# Fitting a nanobody to the surface of YjhB

How can one small protein meet exposed aromatic rings, aliphatic side chains, charged groups and bare backbone all at once? This site on YjhB, a NUDIX-family ADP-ribose pyrophosphatase from Phyllobacteriaceae, presents them all, so a binder has to cover nonpolar surface without stranding polar atoms.

The target sequence: MVISLIHGVSVICRRDGRFLLVERGREPWKGWLAFPGGSLEEGETPVEAARRELMEETGLLAEKLTHFTTVDLSQDSGSAYDTSYYLAVYRADGVTGDAVAADDAAAILWLDLMEMARAKITESTLIVARQVAHLDEGMQ

The starting nanobody: DVQLQESGGGLVQAGGSLRLSCAASGSFLGALNMGWWRQAPGKEREFVARINFFGRTDLADSVKGRFTISIDSAENTLALQMNRLKPEDTAVYYCFAVSFGNYWGQGTQVTVSS

Computed backbone of the complex, before any changes:
Amino acid sequence: MVISLIHGVSVICRRDGRFLLVERGREPWKGWLAFPGGSLEEGETPVEAARRELMEETGLLAEKLTHFTTVDLSQDSGSAYDTSYYLAVYRADGVTGDAVAADDAAAILWLDLMEMARAKITESTLIVARQVAHLDEGMQ
Amino acid sequence: DVQLQESGGGLVQAGGSLRLSCAASGSFLGALNMGWWRQAPGKEREFVARINFFGRTDLADSVKGRFTISIDSAENTLALQMNRLKPEDTAVYYCFAVSFGNYWGQGTQVTVSS
């Protein structure tokens, strides 16, 4: 089943050229910025996890969550062990509510790409944000 | 541009403990998935443990209950606490980090004498 391969999710919210980021409140990577997100719970689809994590960490609701990309985090080196690991990234549209840091998030920030590039931020978050900005501007 | 360096390996008697560390350097951007693999002489490299950005851990069955994986983000270090070591844990231990690139350390030798 393809669903069993998705282990985590992230949610992209973009407003006025700025991306919604959360600051992690505990280890691992305490103090680092990333998109709202987390691991799937038992029996949860990726889109259900994305909606849940957005609400839990930020209090926001999205009218639509659309799969944007899947990041391959697998460490397959030819072992018999299944080390598959995938992060599904969703884009949120029709976002309502006032963002308030909650759950495991220490803070909420809205940053543009230049601010993000100078921040303590995960590599995947910055790369994905640049991809989203490129699409929104109509460049290749 | 993540560079990984293992430390903490060595010789220990069966039943003992070791703590391996893996320091990340360079343009470190926080890896989404980090962990340890090991390779004993004449054997295939095998998975030991991993921890993702959100804190979920996976451990190989052969080490569950004995090994613990953790990250100290202030020091940019990954750790593997190895307790109740057995001779069959003897191997070169490699740390890894995965983001949009795969990064491997050079390995550190762990030898468990009976």

All structures and binding outcomes here are computational estimates, and none has been measured. Numbering runs sequentially along each chain and follows no antibody scheme. Each candidate is made from the running best and compared with it.

## L29N, A31Y and N33K

In CDR1, binder L29 rests against target E123, the A31 backbone hydrogen-bonds to target W29, and N33 bonds to the target L73 backbone. What happens with asparagine, tyrosine and lysine in their places?

Predicted binding is greatly reduced, and no reliable pose emerges. Added bulk or charge may disrupt the loop's fit, but the changes cannot be judged separately.

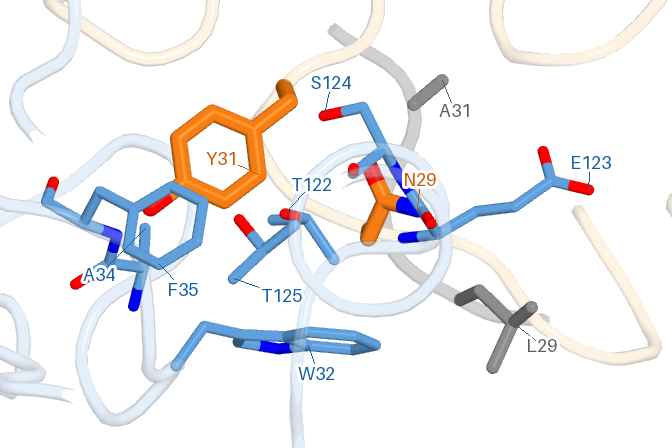
L29N and A31Y are overlaid on the earlier pose near target W32 and E123, with old side chains gray, new ones orange and target residues blue. The close-ups each come from a single predicted structure, whose polar contacts are dashed; the text follows the consensus of the predictions, so the two can differ.

## G30A, R50G and F53L

Binder G30 in CDR1 grazes target W29, W32, T122 and E123. In CDR2, R50 engages target T83 and Y85, while F53 nestles among target R24, W29, A34 and T122. How do alanine, glycine and leucine compare?

The candidate ranks far lower, with no dependable placement. Trimming both CDR2 side chains plausibly costs important contacts.

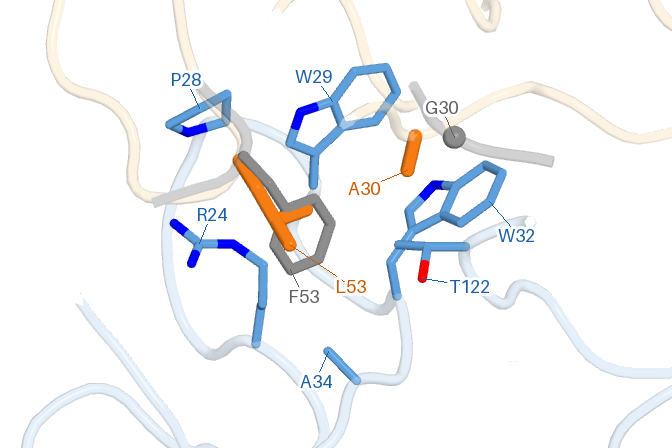
F53L and G30A are shown with target R24, W29, W32 and T122.

## N102S

Binder N102 in CDR3 only brushes target S74. Does shortening it to serine matter?

The change is predicted to be neutral and is not kept. Serine finds no lasting partner, suggesting that a marginal contact costs little to lose.

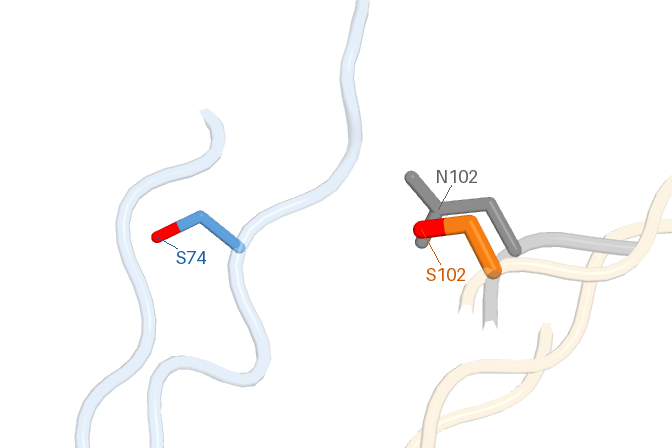
N102S appears beside target S74.

## F96P

At the base of CDR3, binder F96 lies against target Q75. What does proline do here?

It is computed to be strongly unfavorable, leaving the pose uncertain. Proline removes both the aromatic ring and a backbone hydrogen-bond donor, so the nanobody's own structure may suffer along with the contact.

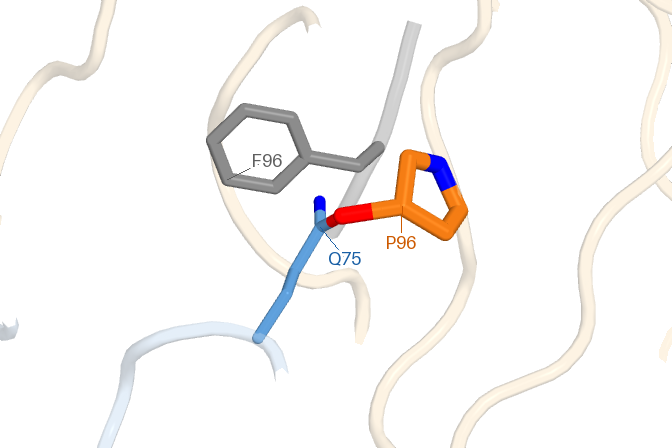
F96P appears beside target Q75.

## F28L, L29S and N52D

Binder F28 and L29 in CDR1 touch target W29 and E123, respectively, and N52 in CDR2 hydrogen-bonds to target Y85. What follows from shrinking the first two and making the third acidic?

Predicted binding is improved, and this becomes the running best. Binder D52 keeps the bond, L28 has no steady contact, and S29 meets target W32. Binder N102 gains target Q75, while S99 loses its bond to target E123. CDR1 may settle more comfortably, or aspartate may accept the tyrosine's hydrogen bond better.

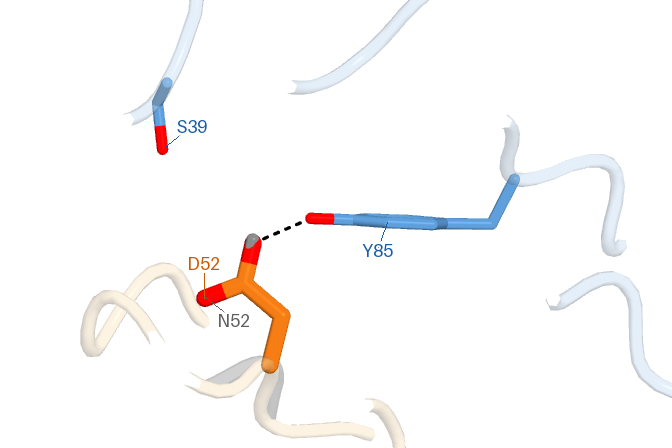
N52D is shown with target S39 and Y85.

## F53L

Binder F53 still sits among target R24, W29, A34 and T122, its backbone bonded to that arginine. Can leucine stand in when nothing else changes?

This candidate scores far below the running best and lacks a credible pose. Hydrophobicity alone seems insufficient, and the pocket probably needs a broad, flat ring.

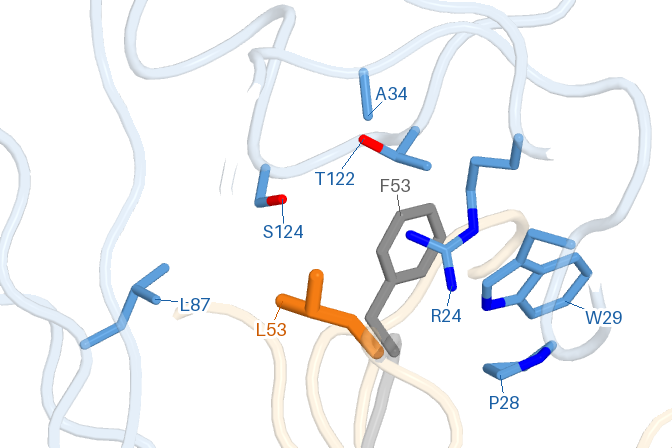
F53L is shown among target R24, W29, A34 and T122.

## F53D and F100W

Binder F53 fills that same pocket, and F100 in CDR3 leans on target S124 and I127. What if the first becomes aspartate and the second tryptophan?

The pair is predicted to be highly deleterious, with no trustworthy pose. Trading the pocket's ring for a charge is the likely cause, although tryptophan's effect remains unknown.

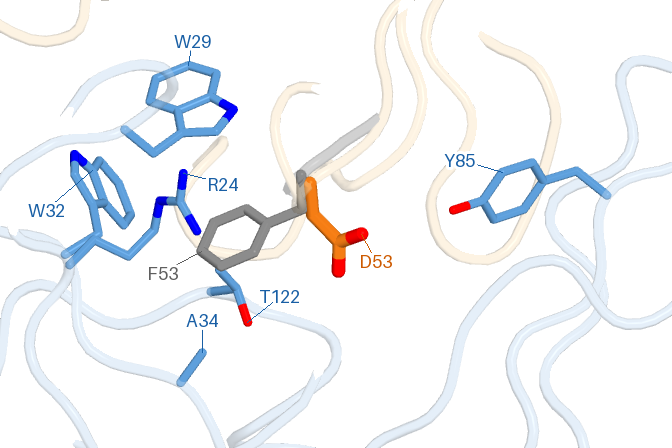
F53D is overlaid on the earlier pose near target R24, W29, A34 and T122.

## R50H

Binder R50 hydrogen-bonds to the backbone of target T83 and S84 and lies along target Y85. How does histidine fare?

Predicted binding is sharply reduced. Binder H50 merely skims target Q75, N102 loses that residue, and framework W37 gains target Y81. Histidine is probably too short to reach the backbone carbonyls as arginine does.

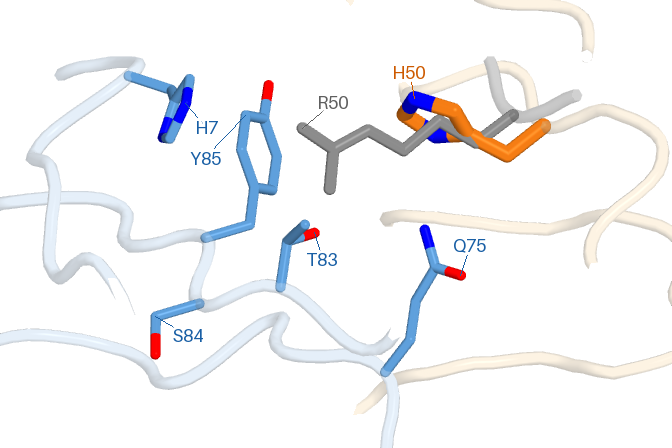
R50H is shown with target Q75, T83, S84 and Y85.

## S99T

Binder S99 in CDR3 makes only glancing contact with target E123. What is an extra methyl group worth?

Predicted binding is essentially unchanged, so serine stays. Threonine brushes target D72, L73 and E123, and binder N102 loses target Q75. The methyl apparently buries too little surface to matter.

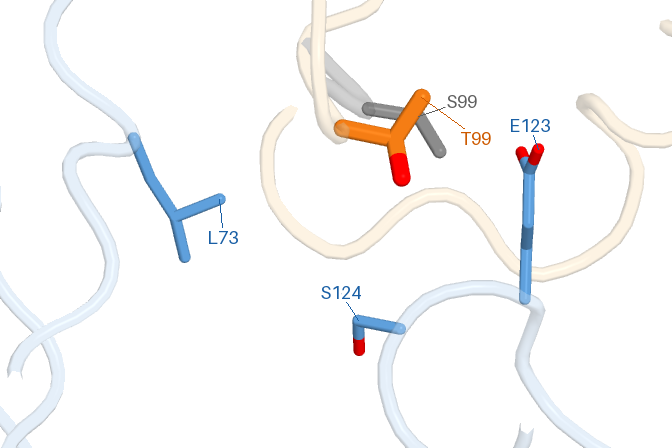
S99T is shown with target L73, E123 and S124.

## G30K and F54V

Binder G30 lightly touches target W29, W32 and T122, while F54 in CDR2 covers target G37, G38 and L87. What comes of lysine and valine here?

The candidate ranks much lower, and its placement is unresolved. Glycines expose flat backbone that a ring probably covers better than valine can, though lysine may share the blame.

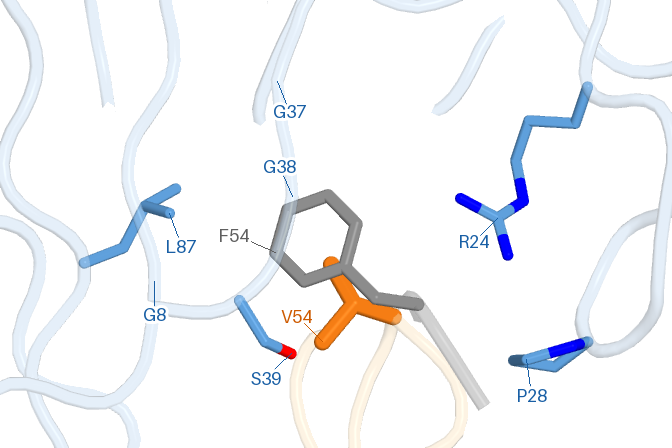
F54V is shown with target G37, G38 and L87.

## S27D and L32F

In CDR1, binder S27 contacts target E123, and L32 sits against target L73 and S124. How does the site respond to an acid and a larger hydrophobe?

Together they are computed to be very unfavorable, yielding no convincing pose. Aspartate could repel the glutamate, and phenylalanine could overfill leucine's space.

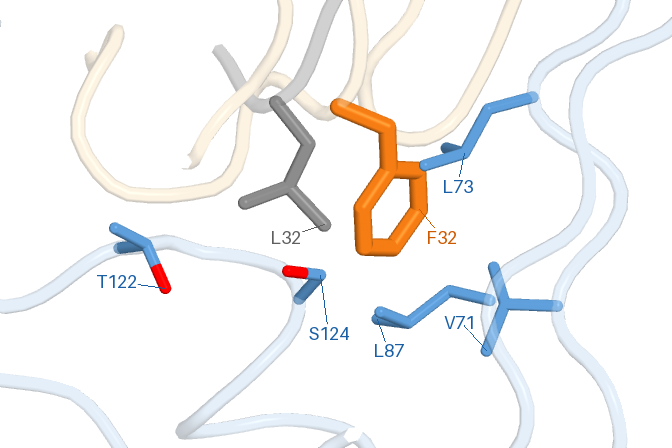
L32F is overlaid on the earlier pose near target V71, L73 and S124.

## N33L

Binder N33 hydrogen-bonds to the target L73 backbone. What happens with leucine, which is similar in size but nonpolar?

It scores above the running best and is carried forward. Binder L33 packs against target L73 and Y85. Elsewhere, binder R56 bonds to the target L40 backbone and V98 loses target Q75. Nonpolar packing here apparently outweighs the lost hydrogen bond.

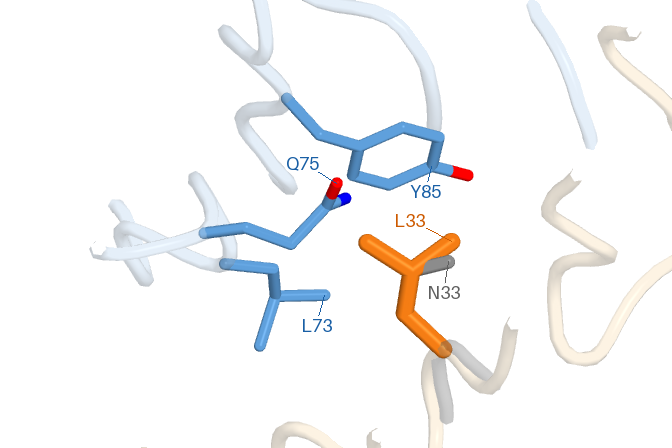
N33L is shown with target L73, Q75 and Y85.

## L33A and R56H

Binder L33 now touches target L73 and Y85, and R56 in CDR2 reaches the target L40 backbone. What if both get shorter?

Predicted binding is greatly reduced. Alanine holds no steady contact, and histidine only grazes target H7, S39 and Y85. Binder R50, S73 and N102 lose bonds to target backbone, although W37 and W104 gain target Q75. Lost leucine packing is a plausible cause, but histidine may contribute.

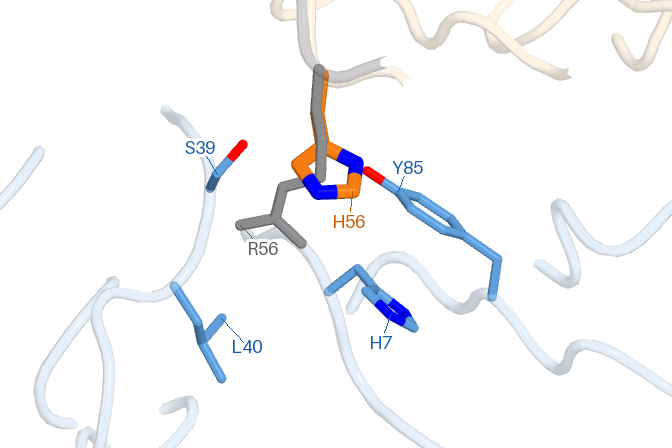
R56H is shown with target H7, S39, L40 and Y85.

## D58E and V98S

Binder D58 in CDR2 has no stable target partner, and V98 in CDR3 rests on target L73. Where do a longer acid and a small polar residue leave the design?

It ranks higher and becomes the running best. Binder E58 just reaches target Y81, and S98 retains target L73. Binder W37 gains target Q75, N102 shifts its bond from the target D76 backbone to that of S74, and A31 loses its bond to target W29. These mixed shifts do not clearly explain the gain.

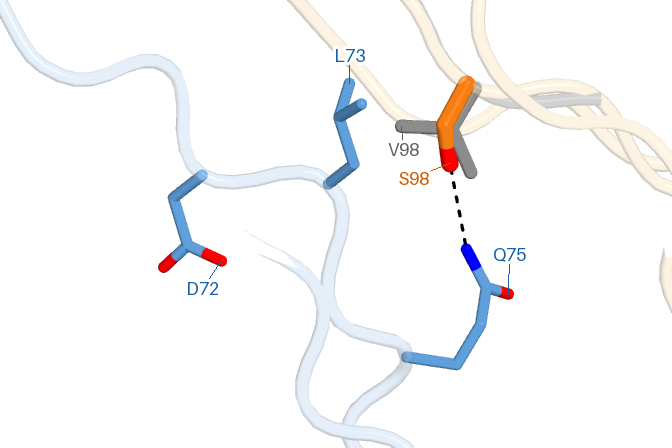
V98S is shown with target D72, L73 and Q75.

## G30F

Binder G30 still sits at the fringe of target W29, W32 and T122. What does a whole aromatic ring do there?

The change is predicted to be beneficial and is kept. Binder F30 lies against target E123, and neighboring S29 gains target W29, T122 and a bond to the E123 backbone. Binder W37 loses target Q75, and F100 loses target S124. The ring may help by reseating CDR1, and glycine is evidently dispensable here.

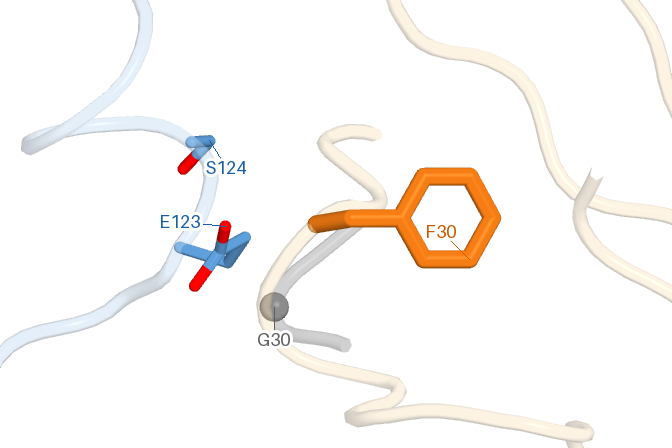
G30F is shown near target E123 and S124, with the old binder overlaid on the new pose.

## L28Y, G55L and R56P

Binder L28 now contacts target W29. In CDR2, G55 skims target E27 and P28, and R56 rests on target H7. How do tyrosine, leucine and proline fit?

The candidate scores far below the running best, without a reliable pose. Replacing glycine and adding an adjacent proline may distort the CDR2 turn, though tyrosine could also interfere.

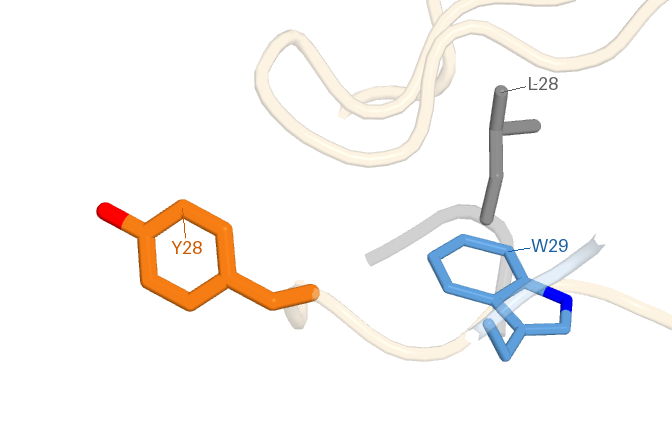
L28Y is overlaid on the earlier pose beside target W29.

## M34T, F53Y and S99G

Binder M34 in CDR1 has no steady target contact, F53 occupies its pocket beside target W29 and T122, and S99 brushes target V71, D72 and L73. What do threonine, tyrosine and glycine bring?

Predicted binding is improved, and all three are kept. Binder Y53 preserves the ring's packing on target W29, A34 and T122 while hydrogen-bonding to target T122 and T125. Contacts at binder positions 34 and 99 stay the same, F54 gains target G8, and N102 loses its bond to target S74. The new hydroxyl is an attractive explanation, but no candidate isolates it.

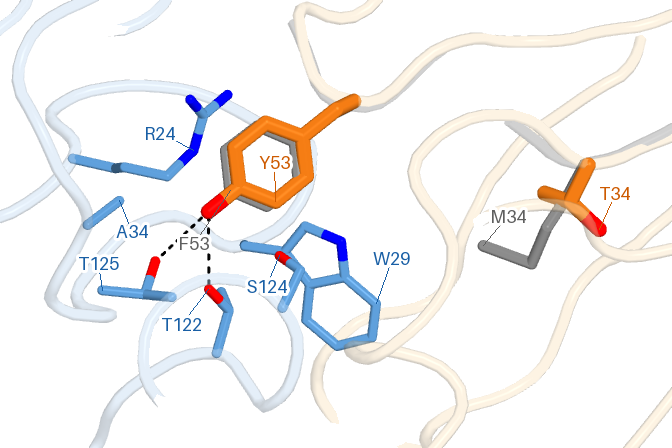
F53Y and M34T are shown with target R24, W29, T122 and T125.

## What does this target want from a binder?

That last candidate is the best overall, ranking far higher than the start with a confidently predicted interface.

Its sequence: DVQLQESGGGLVQAGGSLRLSCAASGSLSFALLTGWWRQAPGKEREFVARIDYFGRTELADSVKGRFTISIDSAENTLALQMNRLKPEDTAVYYCFASGFGNYWGQGTQVTVSS

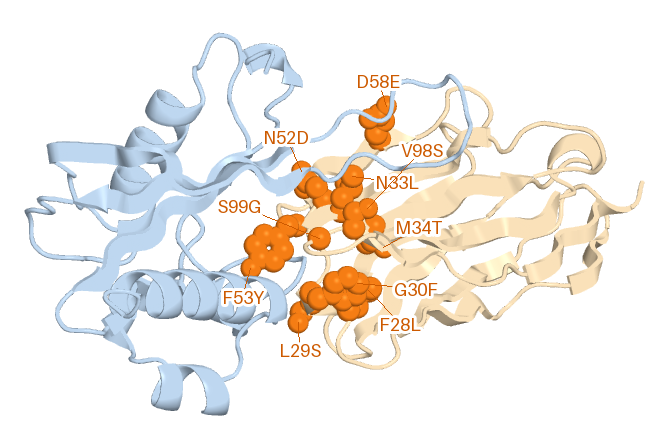
The final complex shows the target in pale blue and the binder in pale orange, with side chains that differ from the start as orange spheres.

The predictions favor aromatic rings in CDR2: tyrosine or phenylalanine at binder position 53 against target W29, A34 and T122, and phenylalanine at 54 over target G37, G38 and L87. Beside them, they favor a long arginine at 50 reaching the target T83 backbone, and a hydrogen-bond acceptor at 52 for target Y85.

In CDR1, they favor leucine at 33 against target L73 and Y85, and phenylalanine at 30. The best design also has a small polar serine at 29 bonding to target backbone, and retains leucine at 32. Binder W37, F47, F96 and F100 extend the aromatic contact toward target Q75, Y81 and I127, while positions 99 and 102 tolerate the small changes tried.

The clearest things to avoid, by these predictions, are losing the ring at 53, shortening the arginine at 50 and putting proline at 96. Shrinking 33 or 54, enlarging 32 and stiffening the turn at 55 and 56 also look risky, though that evidence comes only from combined changes.